Changing a nanobody's interface with a HalOD1 domain

The target is the HalOD1 output domain-containing protein of Halomicroarcula marina: MSTTIAHELAAVMGIDPVEMTPLADSVDTDALDALFGTAATDAQFQFTHEGYRVLVTPTGIAIRPPNLD

The starting nanobody, with residues numbered sequentially along each chain: QVQLQESGGGLVMTGGSLRLSCAVSGRTSSTAFVAWFRQAPGKEREFVSGMRLSDGVTYSADSVKDRFTISRDKTKNTVYLQMNSLKPEDTAVYYCAASYWSFYGNPDLIGAYDYWGQGTQVTVSS

All structures and effects on binding here are computed predictions, not measurements.

Trial 1. S30F changes a CDR1 serine that only grazes target L68. Predicted binding is essentially unchanged, so the starting design remains the reference, the best design so far. The phenylalanine rests against L68, and binder D114 gains a salt bridge to target R64, but together these bring no clear benefit.

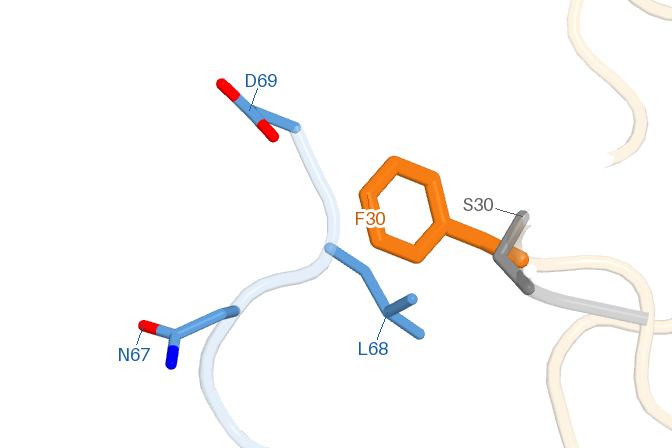
S30F near target N67, L68 and D69, with the old side chain gray, the new one orange and target residues blue. In every panel, a dashed line is a polar contact in that particular model; some don't hold up in repeat predictions, and the text doesn't count them.

Trial 2. W101Q/S102M alters two CDR3 residues. W101 lies across target strand residues Q46, R53, V54, L55 and A62 to R64, while S102 forms a backbone hydrogen bond with target I63. Predicted affinity is lower, and the pair is dropped. The variant cannot be placed reliably. Losing the broad indole surface is a plausible cause, though the methionine may contribute.

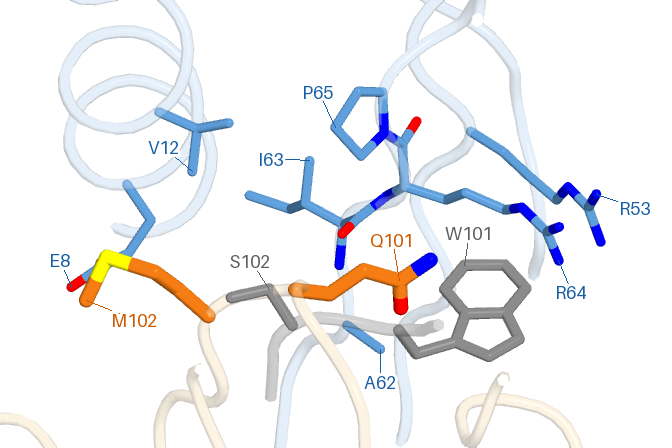
W101Q/S102M with target E8, V12, R53 and A62 to P65.

Trial 3. Y104I replaces a CDR3 tyrosine that touches the target's helix at E8 and V12 and its strand at I61 and I63, with a backbone hydrogen bond to I61. Predicted binding holds level, and the reference stays. Isoleucine keeps all of this except V12, although binder N106 loses its backbone bond to target T59. A hydrophobic side chain without a ring seems sufficient here.

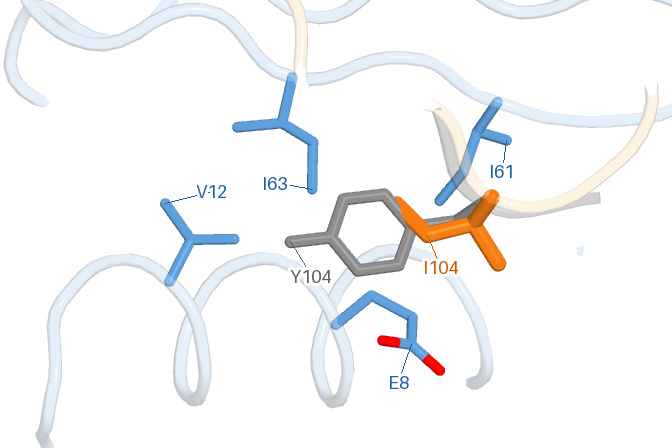
Y104I with target E8, V12, I61 and I63.

Trial 4. F103L/Y104G swaps the phenylalanine lying on target A62 and the tyrosine spanning helix and strand. This variant is predicted to bind more weakly and is set aside. Its position on the target is uncertain. Glycine offers no side chain and loosens the backbone, which could matter, but the leucine's share is unknown.

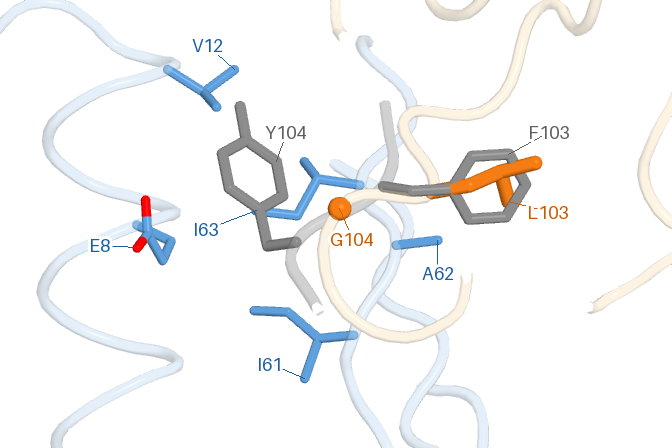
F103L/Y104G laid onto the earlier design's pose, with target E8, V12, I61, A62 and I63.

Trial 5. Y104E/N106Y changes the same tyrosine and the CDR3 asparagine that touches target loop residue T59 and hydrogen-bonds to it through the backbone. Predicted binding is weaker, so neither swap is kept. No dependable complex emerges. Glutamate may suit neither the target's acidic E8 nor its nonpolar isoleucines, and tyrosine may be too bulky at 106.

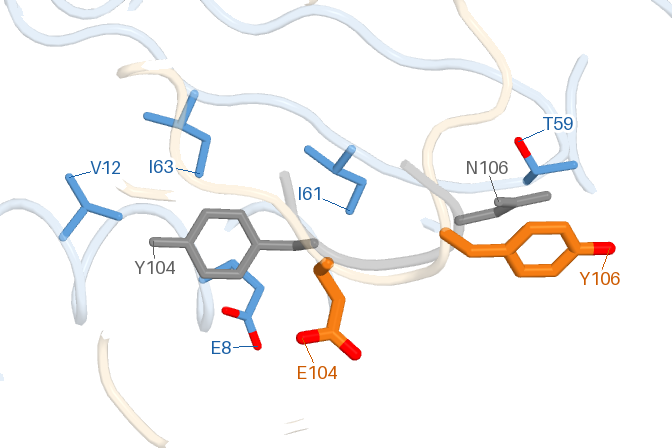
Y104E/N106Y with target E8, V12, T59, I61 and I63.

Trial 6. S102G removes the side chain from the serine bonded to target I63. Predicted affinity is about the same, and serine stays. The hydrogen bond survives, as it needs only backbone atoms, so the serine side chain apparently adds little.

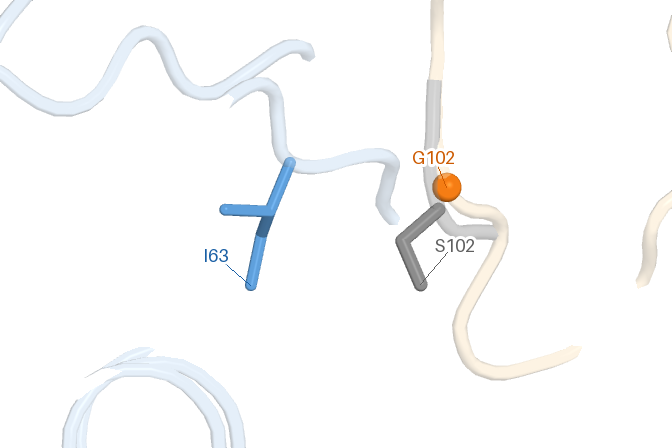
S102G beside target I63.

Trial 7. S30M puts methionine at the CDR1 position that skims target L68. The design is predicted to bind about as tightly as the reference and is not adopted. Like phenylalanine, methionine makes fuller contact with L68. This leucine sits near the chain's end, where mobility may limit the value of extra packing.

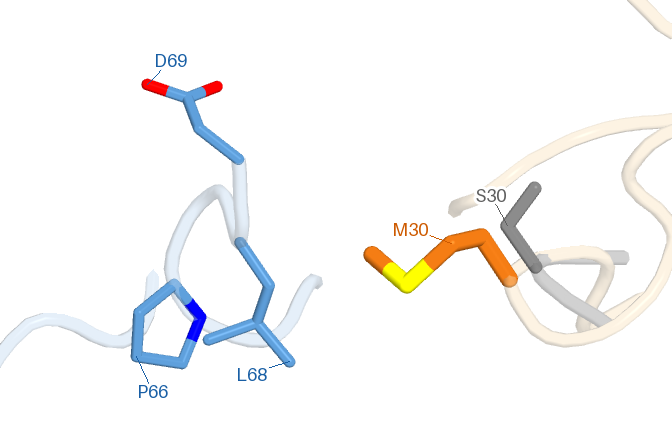
S30M with target P66, L68 and D69.

Trial 8. F103W/N106D enlarges the ring on target A62 and places a negative charge beside target T59. Predicted affinity comes out lower, leaving the reference in place. With no trustworthy arrangement to inspect, crowding by the indole and the cost of shielding aspartate from water are both possible explanations.

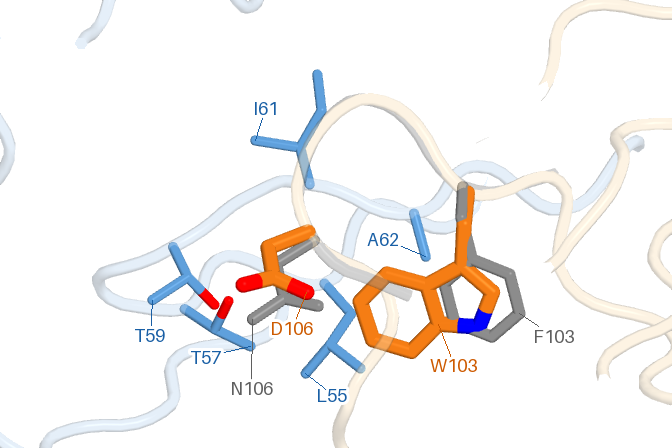
F103W/N106D with target L55, T57, T59, I61 and A62.

Trial 9. S102N/N106V changes the residues whose backbones bond to target I63 and T59. Predicted binding is much stronger, and this variant becomes the reference. N102 keeps its backbone bond, adds another hydrogen bond to the I63 backbone and reaches target V12. V106 still touches T59 but loses the hydrogen bond, while binder D114 forms a salt bridge with target R64. Better filling near V12 and valine's preference for an extended backbone could both help, but neither swap can be credited alone.

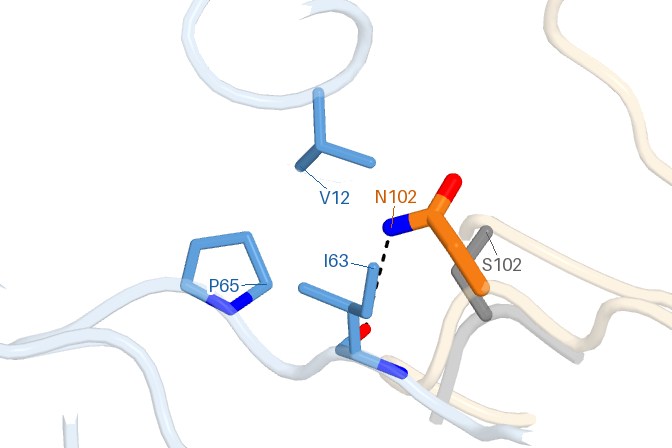
S102N with target V12, I63 and P65.

Trial 10. S30D/N102G puts an acid near target L68 and removes the asparagine side chain that meets target V12 and I63. Predicted affinity is far lower, and both swaps are discarded. The binding geometry is unresolved. Glycine was tolerated in place of serine, but here it gives up useful-looking contacts, and the aspartate may also be repelled by target D69.

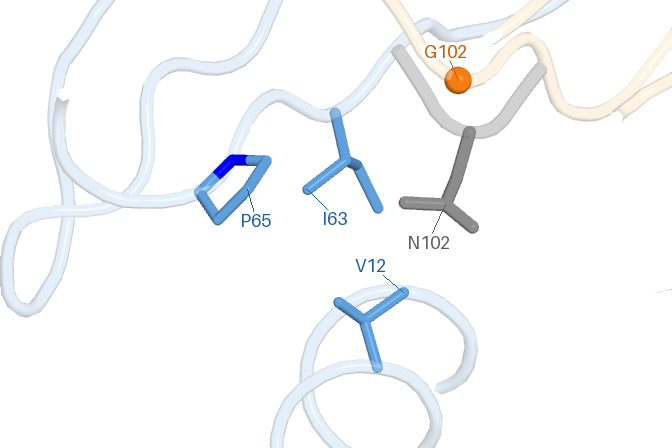
N102G with target V12, I63 and P65.

Trial 11. Y100W/L109Y enlarges two CDR3 residues: Y100 rests against target R64 and L68, and L109 lightly brushes target Q44, L55 and T57. The pair is predicted to bind much more weakly and is not retained. No convincing placement is found. Either larger ring might disturb how the loop fits.

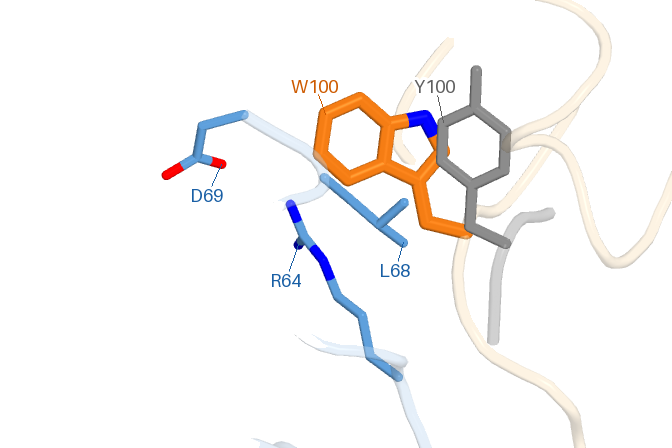
Y100W with target R64, L68 and D69.

Trial 12. W101S/V106Y shrinks the tryptophan covering target R53, L55 and A62 to R64, and enlarges the valine on target T59. Predicted binding is far weaker, so the reference stands. S101 reaches only R64, and binder N102 loses its extra bond to target I63. Y106 touches T59 and restores the backbone bond there, evidently without compensating. Uncovering the target's strands is a likely cost, though tyrosine may add its own.

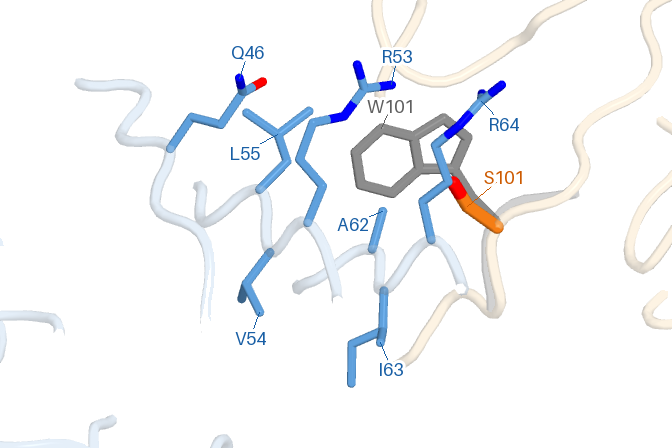
W101S with target Q46, R53 to L55 and A62 to R64.

Trial 13. N102T replaces the asparagine that touches target V12 and hydrogen-bonds to the backbone of target I63. Predicted affinity is higher, making this the new reference. Threonine keeps the V12 contact and the backbone-to-backbone bond but gives up the side-chain bond. Binder S30 now meets target L68, and binder V106 extends to target T57. A compact, branched residue probably suits this strand-like pairing better than an additional polar link does.

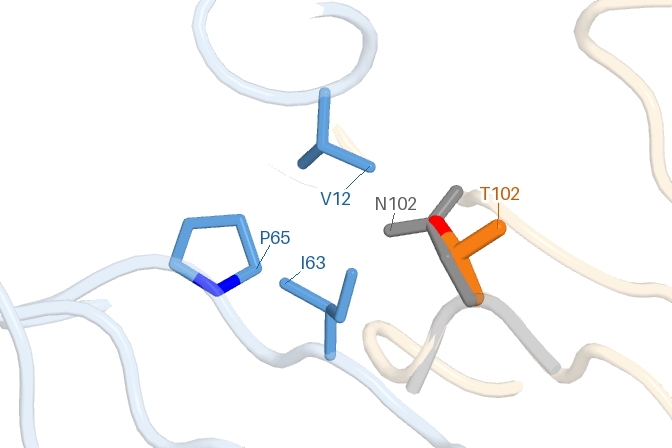
N102T with target V12, I63 and P65.

Trial 14. V106W swaps the valine that now sits against target T57, T59 and G60. Much weaker binding is predicted, and valine is retained. The variant has no well-defined position on the target. This single swap suggests that a large ring fits poorly beside the turn, in keeping with both pairs containing Y106.

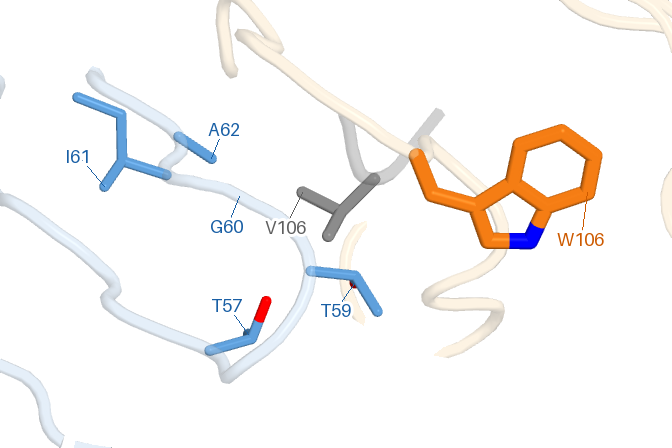
V106W with target T57 and T59 to A62.

Trial 15. Y100I trades the ring lying against target R64 and L68 for a branched aliphatic side chain. Predicted affinity is much lower, so tyrosine stays. The modelled complex is too uncertain to show contacts. A flat ring can lie along arginine in a way isoleucine cannot, though the earlier pair containing tryptophan suggests that not just any ring will do.

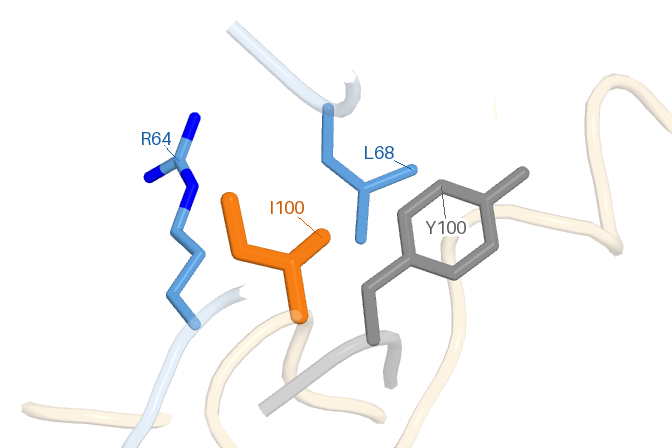
Y100I with target R64 and L68.

Trial 16. F103M/D114R replaces the ring on target A62 and reverses the charge of the CDR3 aspartate paired with target R64. The variant is predicted to bind more weakly and is passed over. M103 only brushes I61 and A62, R114 finds no lasting partner, and binder S30 loses target L68. Looser packing and the lost charge pairing may both be responsible.

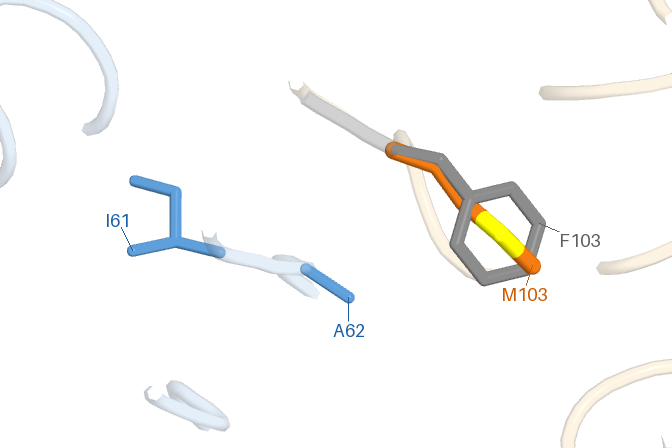
F103M with target I61 and A62.

Trial 17. Y104F/G105N removes the hydroxyl from the tyrosine now touching target E8 and I61, and adds a side chain to the CDR3 glycine that skirts target T59 and G60. Predicted binding is stronger, and both swaps enter the reference. F104 contacts E8, V12, I61 and I63 while keeping its backbone bond to I61, and N105 hydrogen-bonds to the T59 backbone. Fuller nonpolar contact and a new anchor at the turn are both plausible contributors.

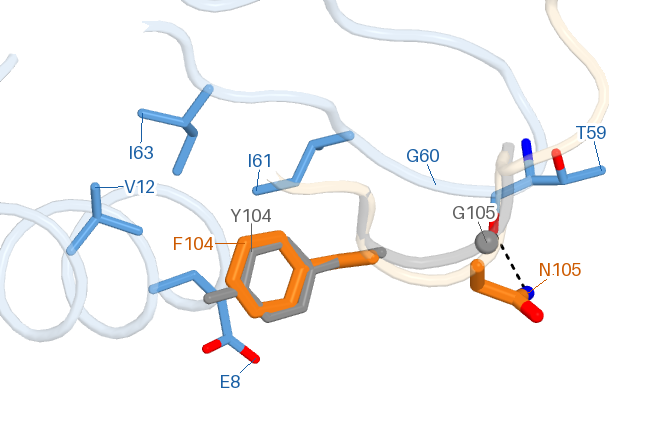
Y104F/G105N with target E8, V12, T59 to I61 and I63.

Trial 18. Y100L/D114N changes two residues that engage target R64: the tyrosine, which also touches target L68, and the salt-bridging aspartate. Predicted affinity falls sharply, and the pair is rejected. L100 keeps R64 but misses L68, while neutral N114 makes only glancing contact with R64. The result fits a preference for tyrosine at 100, although the lost charge may matter too.

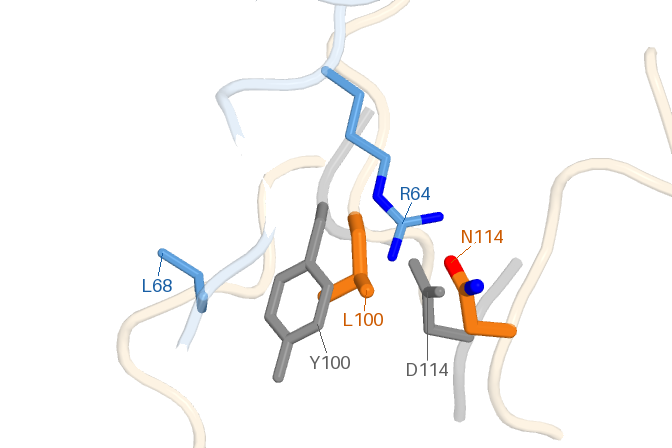
Y100L/D114N with target R64 and L68.

Trial 19. F104W enlarges the ring that meets target E8, V12, I61 and I63. Predicted binding shows no clear change, so phenylalanine stays. Tryptophan preserves those contacts and the I61 backbone bond, and adds a hydrogen bond to E8, but binder T102 loses target V12. The gain and loss may cancel.

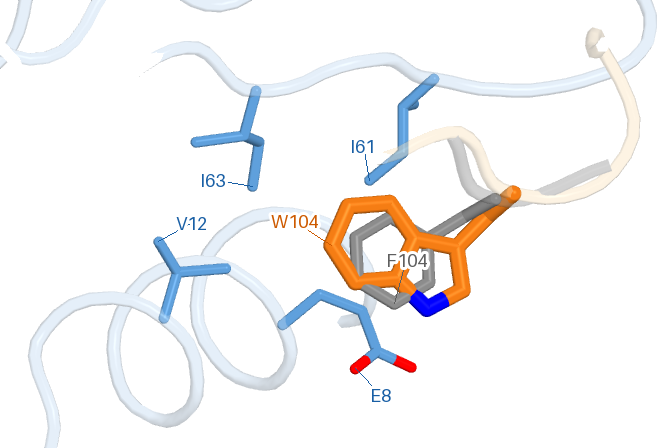
F104W with target E8, V12, I61 and I63.

The best design overall comes from trial 17 and carries S102T/Y104F/G105N/N106V. It is predicted to bind much more tightly than the starting nanobody, with moderate confidence in the modelled interface.

Its sequence is: QVQLQESGGGLVMTGGSLRLSCAVSGRTSSTAFVAWFRQAPGKEREFVSGMRLSDGVTYSADSVKDRFTISRDKTKNTVYLQMNSLKPEDTAVYYCAASYWTFFNVPDLIGAYDYWGQGTQVTVSS

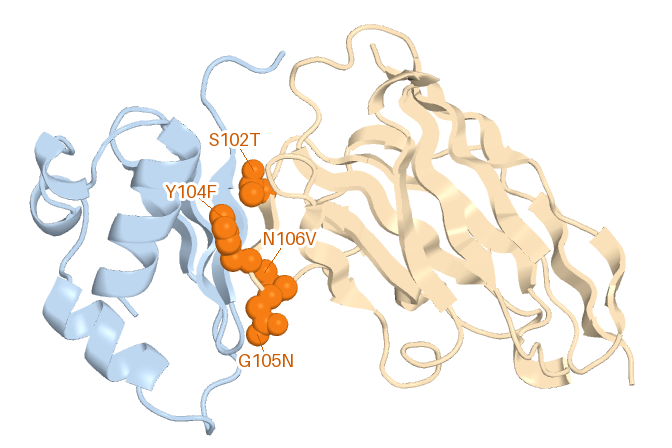
The whole final complex, with the target pale blue, the binder pale orange and side chains that differ from the start shown as orange spheres.

Against this target, the predictions favor a CDR3 that runs along the strand at I61 to I63, held by backbone hydrogen bonds from binder positions 102 and 104. They favor tyrosine at binder position 100 against target R64 and L68, and tryptophan at 101 across target R53, L55 and A62 to R64. Threonine suits 102, next to target V12, and phenylalanine remains the choice at 103, over target A62. Position 104 takes a sizeable hydrophobic residue between helix and strand, with some freedom of shape. At the target's T59 turn, the favored combination is a hydrogen-bonding asparagine at 105 and a compact valine at 106. Aspartate at 114 complements target R64.

The predictions argue most directly against isoleucine at 100 and tryptophan at 106. Evidence from paired swaps also discourages shrinking W101, replacing F103, putting glycine or glutamate at 104, putting tyrosine or aspartate at 106, and removing the negative charge at 114. Extra hydrophobic contact from binder position 30 brings no predicted advantage.